The target was a DUF3486 family protein from Stenotrophomonas.

Target sequence: MTTLPPAVLAEVQERLRNNGYSQSVEISQWLAELGFSISKTTVNDYSQQLRTLDAEDGDIIATMMQRRRKSGALSSSKIGLLIELGQLRVREHQILTQLANLEQAGE

Starting minibinder sequence: SSLEEKELESLKEQLEEFFDILGDEPLSEKEAKVFKRFIRNWTSGRLNLILAFKKAKKGKVSLEYILEHYNYYSNEMQKDIDEMKKLKQ

Predicted starting complex, target first:
């Protein structure tokens, strides 16, 4: 996987995220059509690593920020909470949109 | 290595800038999409750099290859930062 050009690898990542981290055979075949010999097993191993990091992104970011902070001015717990708050604001938007739609439809 | 630290440090600085811009108000639909894409670019960039540094320690990839992948993700994250700045104005 690290032998692929950045743009090709980014397309692999996009396809994996869109298909639920599956279809390693189809991605391997697509890579072969582009001239890259990557086995379905190698694509699947990469897929599982990507899935794991996508699931851990909040905790990983908070941990990395804590290692950079040497004073108490900003803590890794603050950065982790900010990430979680951002995700909650995304959900808040979804809920507010649903409420607005119900008001318009008379539901 | 210290090179390994510098590329990851640079991406973390872009992460900090993005959260500074994000603010504390409810996100619009477009802002939520940019937020999700930014976090995915961050995760993808970390994975690729970690794997590339592992292979570089074994002499299997060059520094030029590592910098190529870093520049790609740094550019994508900068696009997300710039887009969030526009949405917040």
């Amino acid at each position: 996987m690290t032998t692929l050009p950045p743009a090709v690898l980014a397309e692999v990542q996009e396809r994996l995220r869109n298909n639920g981290y599956s279809q390693s055979v189809e991605i391997s075949q697509w890579l072969a059509e582009l001239g890259f010999s990557i086995s379905k097993t190698t694509v699947n191993d990469y897929s599982q690593q990507l899935r794991t990091l996508d699931a851990e992104d909040g905790d990983i970011i908070a941990t990395m920020m804590q290692r950079r902070r040497k004073s108490g001015a900003l803590s890794s717990s603050k950065i982790g909470l900010l990430i979680e708050l951002g995700q909650l604001r995304v959900r808040e938007h979804q809920i507010l949109t649903q409420l607005a739609n119900l008001e318009q439809a008379g539901e | 290595s210290s090179l390994e630290e510098k590329e990851l440090e640079s991406l973390k600085e872009q992460l900090e800038e993005f959260f500074d811009i994000l603010g504390d108000e409810p996100l619009s639909e477009k802002e939520a999409k940019v937020f999700k894409r930014f976090i995915r670019n961050w995760t993808s960039g970390r994975l690729n750099l970690i794997l590339a540094f592992k292979k570089a320690k074994k002499g299997k990839v060059s520094l030029e290859y590592i910098l190529e992948h870093y520049n790609y993700y740094s550019n994508e994250m900068q696009k997300d930062i710039d887009e969030m700045k526009k949405l917040k104005q």

All structures, and the effects of each sequence change, were inferred from computational predictions rather than measured.

## Candidate 1: Y72->F

Following Y72->F, the binder was predicted to hold the target about as tightly as the starting design, which remained the template (the best design so far). In binder helix 3, either ring packed against target P6, A7 and A10, although the pose shifted. The hydroxyl therefore appeared dispensable.

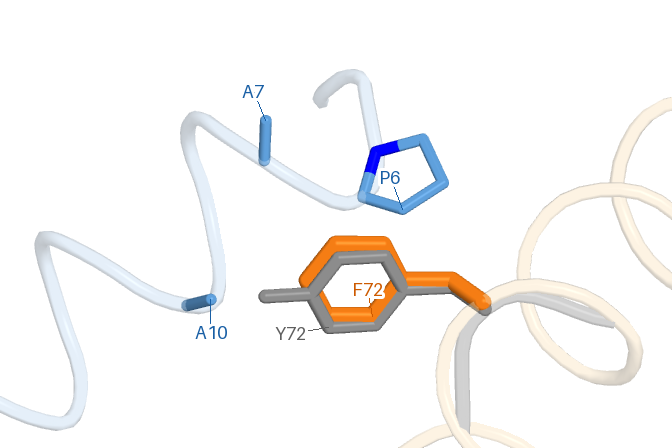
Y72->F beside target P6, A7 and A10, with the old side chain gray, the new one orange and target residues blue. These views use one predicted model apiece and draw its polar contacts as dashes; the text follows the consensus of the predictions, so the two can differ.

## Candidate 2: L51->N

L51->N did essentially nothing to predicted binding and was not kept. In helix 2, leucine's packing against target Y46 gave way to a hydrogen bond from asparagine to target Q49. The binder shifted, gaining contacts with target T2, I79 and V90 while its Y65 lost a hydrogen bond to the backbone of target T3. These gains and losses may have balanced.

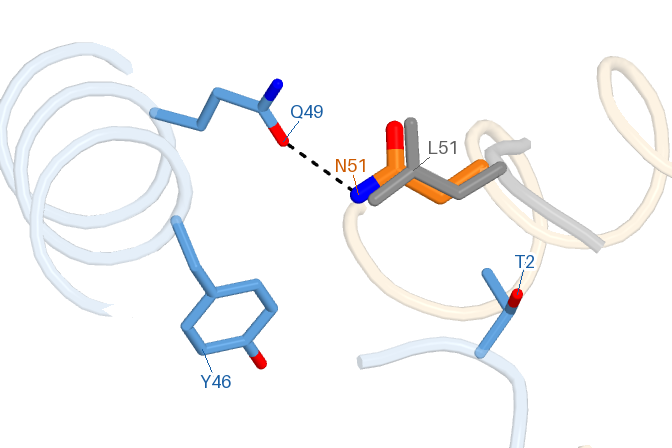
L51->N with target T2, Y46 and Q49.

## Candidate 3: Y73->K

With Y73->K, the binder likely ranked below the template. Y73 in helix 3 had hydrogen-bonded to target Q13, and the lysine variant could not be placed reliably on the target. Lysine can also donate hydrogen bonds, but its flexible, charged chain was probably a poor substitute for a hydroxyl held on a rigid ring.

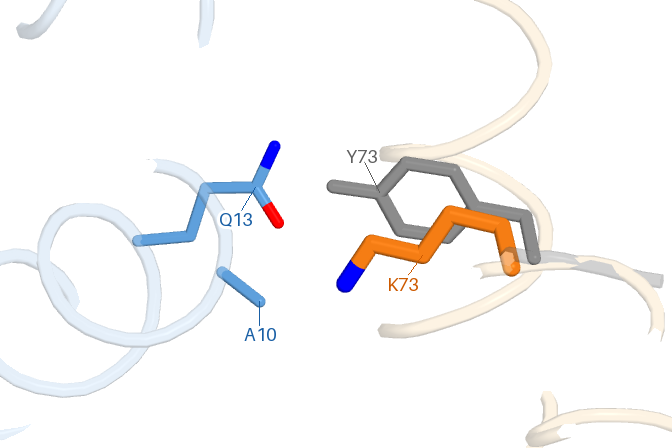
Y73->K with target A10 and Q13.

## Candidate 4: T43->I

T43->I seemed to diminish predicted affinity. T43 in helix 2 had rested against target L53 and D54, and the variant had no dependable pose. Isoleucine is larger and lacks the hydroxyl, which may have been unfavorable beside an acidic side chain.

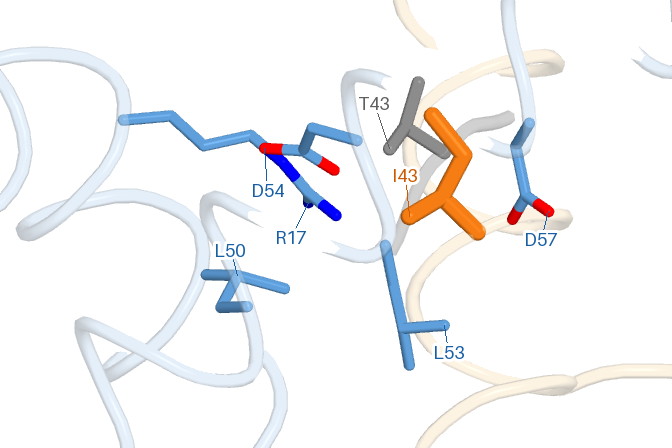
T43->I with target R17, L50, L53, D54 and D57.

## Candidate 5: A32->S

Introduced into the template, A32->S produced no net change in modelled binding and was set aside. A32 in helix 2 had no consistent target contact, and serine only grazed target M65 in a shifted pose. An added hydroxyl apparently mattered little here.

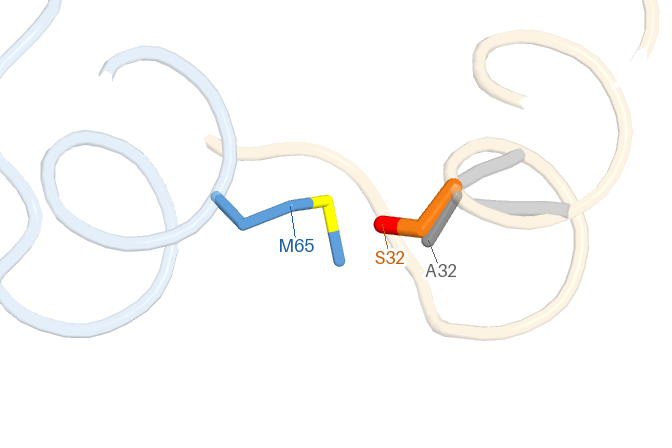
A32->S near target M65.

## Candidate 6: L15->I

The L15->I variant's predicted affinity was maintained, and the template stood. In helix 1, leucine had brushed target I61, whereas isoleucine packed against target I83. As the pose moved, binder F19, P26 and A32 met target I79, R68 and M65, respectively. Additional contacts did not in themselves make a better design.

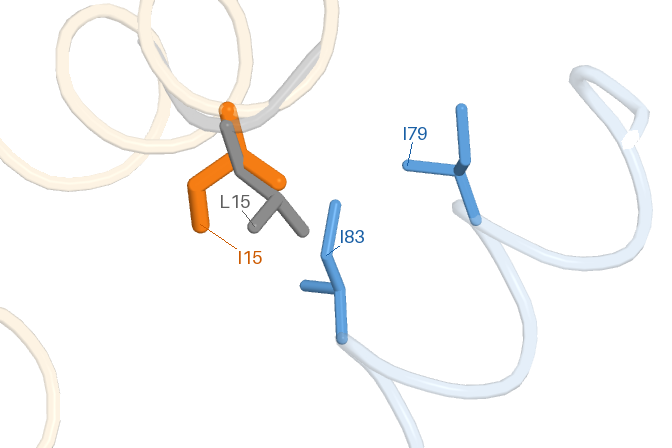
L15->I with target I79 and I83.

## Candidate 7: E29->T

Following E29->T, the binder was expected to bind about as tightly as the template, which was retained. The pose shifted, but neither side chain at this helix 2 position engaged the target consistently, so the lost charge probably had little part in recognition.

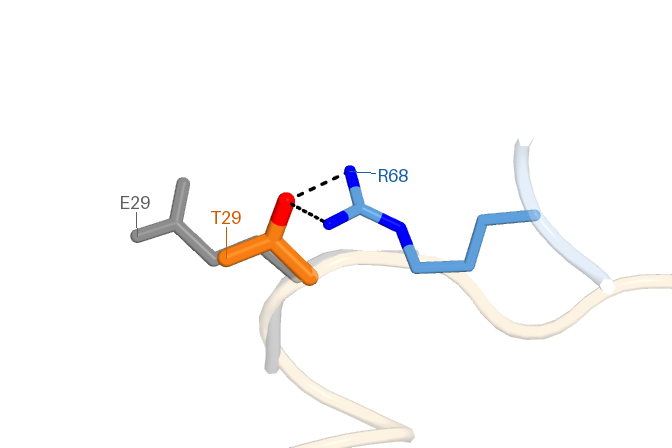
E29->T with target R68.

## Candidate 8: T43->W

T43->W reduced predicted binding. The threonine's fit against target L53 and D54 was replaced by an uncertain docking. Together with the isoleucine result, this suggested that the site disfavored larger, more hydrophobic residues, although size and polarity were not tested separately.

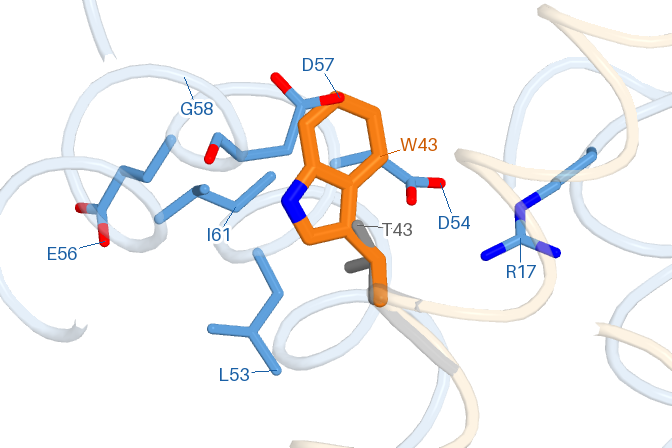
T43->W with target R17, L53, D54, E56, D57, G58 and I61.

## Candidate 9: S44->T

With S44->T, the binder fell below the template in predicted binding. S44 in helix 2 had hydrogen-bonded to target Q13 and R17, and no trustworthy pose emerged with threonine. Because the hydroxyl was preserved, the extra methyl group was the likely cause, perhaps by crowding a close approach to the target.

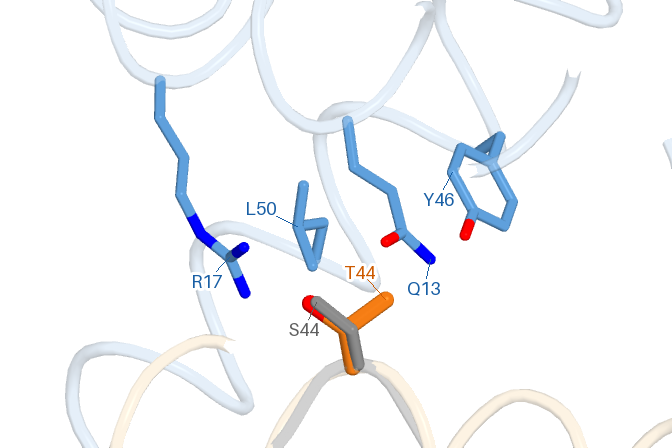
S44->T with target Q13, R17, Y46 and L50.

## Candidate 10: E25->K

E25->K appeared to weaken computed affinity. E25, in the loop after helix 1, had formed a backbone hydrogen bond with target R89, and the variant's placement was uncertain. Lysine has the same backbone groups, so that bond alone did not explain the loss. A positive charge near the arginine may have been repelled.

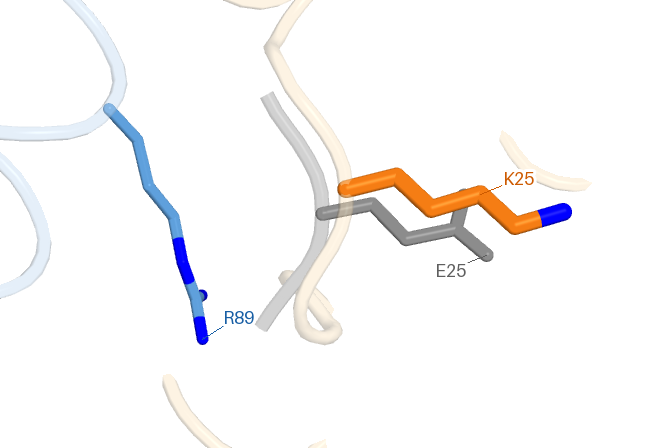
E25->K with target R89.

## Candidate 11: A32->V

Placed in the template, A32->V produced a loss in predicted binding and left no reliable pose. Alanine had made no lasting target contact, so the contacts offered no explanation. Since serine was tolerated, valine's branched bulk may have disturbed helix 2 or its surroundings.

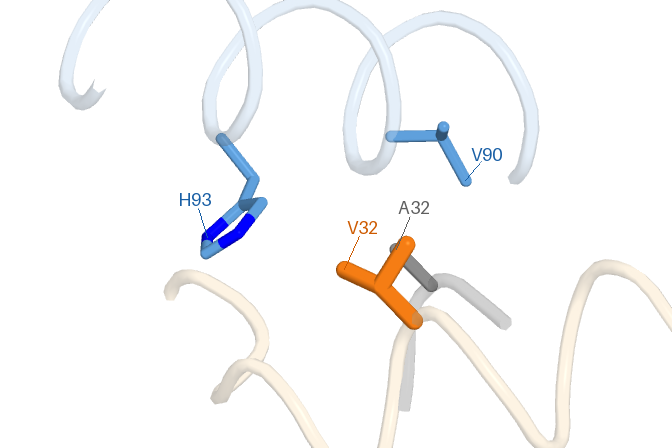
A32->V with target V90 and H93.

## Candidate 12: H69->W

The H69->W variant's predicted affinity decreased. H69 in helix 3 had hydrogen-bonded to the backbone of target L4 and packed against target P6, whereas the variant lacked a well-defined pose. The larger indole probably could not reproduce that fit beside the target's N-terminus.

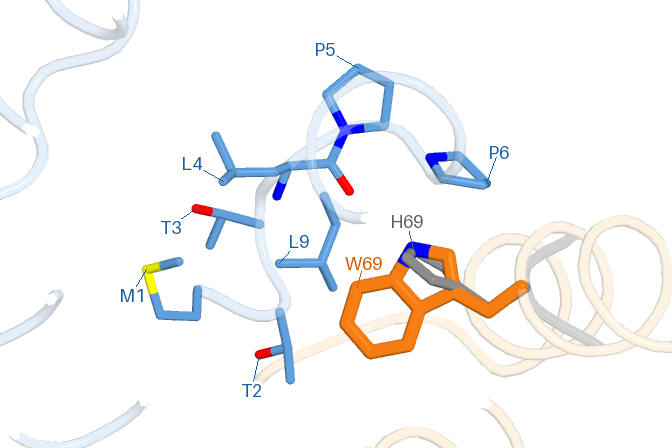
H69->W with target M1, T2, T3, L4, P5, P6 and L9.

## Candidate 13: F19->L

Following F19->L, the binder was predicted to bind more tightly, and this candidate became the template. F19 in helix 1 had no regular partner on the target, while leucine lightly touched target M64 in a shifted pose. So faint a contact hardly accounted for the gain, but the smaller side chain may have let the binder settle more favorably.

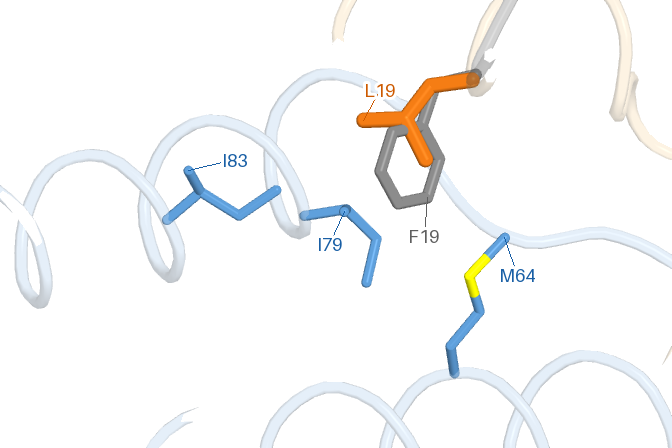
F19->L with target M64, I79 and I83.

## Candidate 14: S44->G

S44->G greatly improved predicted binding and was carried forward alongside F19->L. Serine's hydrogen bonds to target Q13 and R17 were replaced by a backbone hydrogen bond from glycine to Q13. Glycine usually destabilizes a helix, but it also allows a partner to come very close to the main chain. The predicted order of glycine, then serine, then threonine suggested that space here was worth more than a hydroxyl.

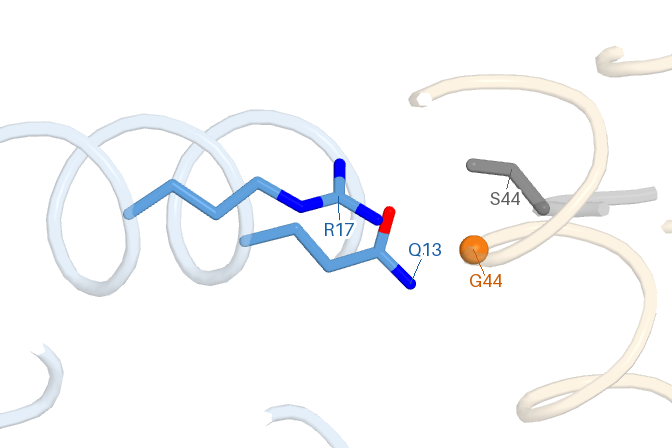
S44->G with target Q13 and R17.

## Candidate 15: K60->E

With K60->E, the binder ranked alongside the template in predicted binding, and the change was dropped. Neither residue, in the loop between helices 2 and 3, held a contact with the target. The charge reversal was presumably too remote to matter.

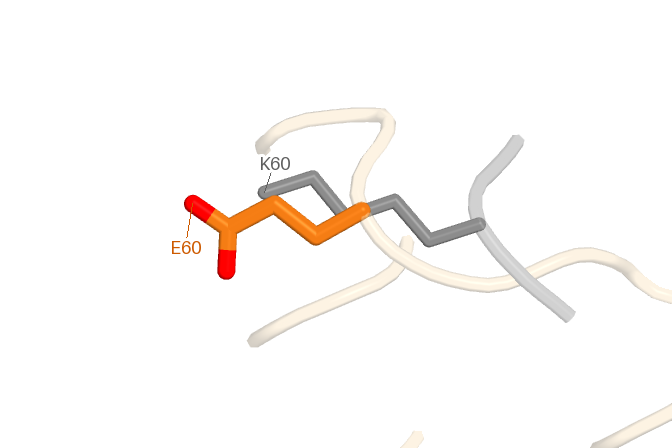
K60->E, with no target residue close enough to be drawn.

## Candidate 16: I39->F

I39->F seemed to lower predicted affinity and was not adopted. Both side chains packed from helix 2 against target I61. The variant also gained a salt bridge from binder K12 to target E84 and a backbone hydrogen bond from binder G23 to target R68. These contacts did not explain the decline, though the broad ring may have fitted I61 less well than isoleucine did.

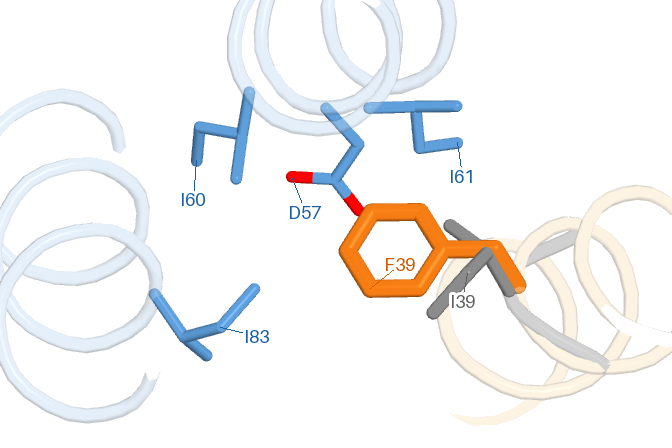
I39->F with target D57, I60, I61 and I83.

## Candidate 17: Y65->E

Introduced into the template, Y65->E produced a gain in predicted binding and was kept. In helix 3, tyrosine had packed against target T3, which glutamate scarcely reached. The pose shifted, and binder H69 lost its hydrogen bond to the backbone of target L4, while binder L15, E16 and L51 gained packing against target I61, M64 and Q49, respectively. The benefit may have come from this repositioning rather than from any bond made by glutamate.

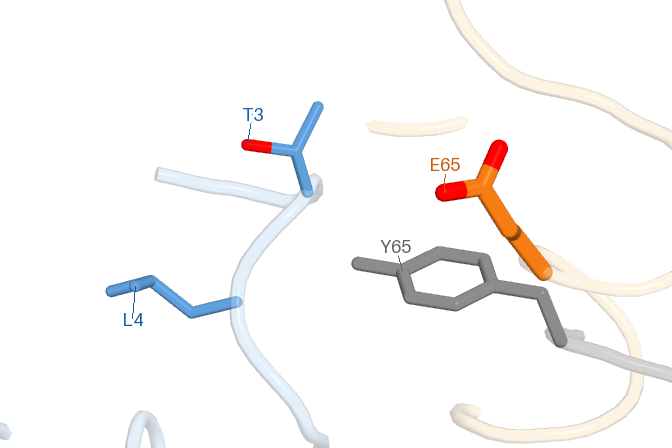
Y65->E with target T3 and L4.

## The final design

The best design carried F19->L + S44->G + Y65->E. It was predicted to bind far better than the starting design, and its interface was modelled with confidence.

Final sequence: SSLEEKELESLKEQLEEFLDILGDEPLSEKEAKVFKRFIRNWTGGRLNLILAFKKAKKGKVSLEEILEHYNYYSNEMQKDIDEMKKLKQ

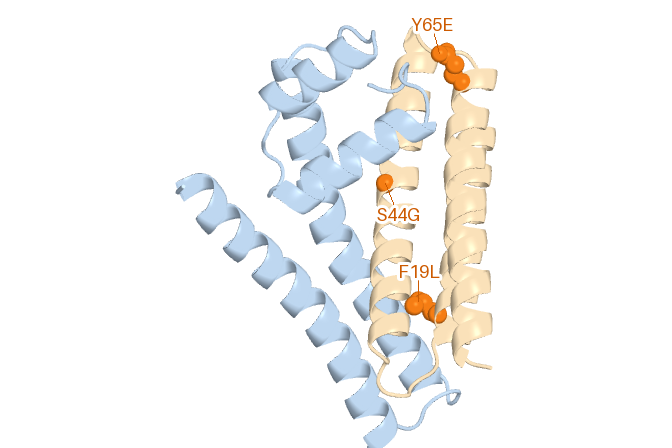
The final complex, with the target pale blue, the binder pale orange and the side chains that differ from the start as orange spheres.

## What the predictions favored

Binder helix 2 formed the center of the interface. The predictions favored glycine at position 44, against target Q13, and the small, polar T43, which in the final pose hydrogen-bonded to target D57. Binder L47 lay against target Y46, Q49, L50 and L53, and binder N48 hydrogen-bonded to target Q13 and Y46. Binder R46 formed a salt bridge with target D57, while binder I39 and W42 covered target I61. Of these, positions 42, 46, 47 and 48 were never varied, so their importance rested on the modelled structure alone.

On one flank, the aliphatic L15 and L19 of binder helix 1 together covered target I61, M64 and M65, and binder D20 paired with target R68. On the other, helix 3 was best served by histidine at 69 near target T2 and P6, an aromatic ring at 72 over target P6, A7 and A10, and tyrosine at 73 bonding to target Q13. Glutamate was preferred to tyrosine at 65.

The predictions argued against added bulk at binder positions 39, 43, 44 and 69, valine at 32, and lysine at 25 or 73. Overall they favored a close fit, and every change that was retained made a side chain smaller.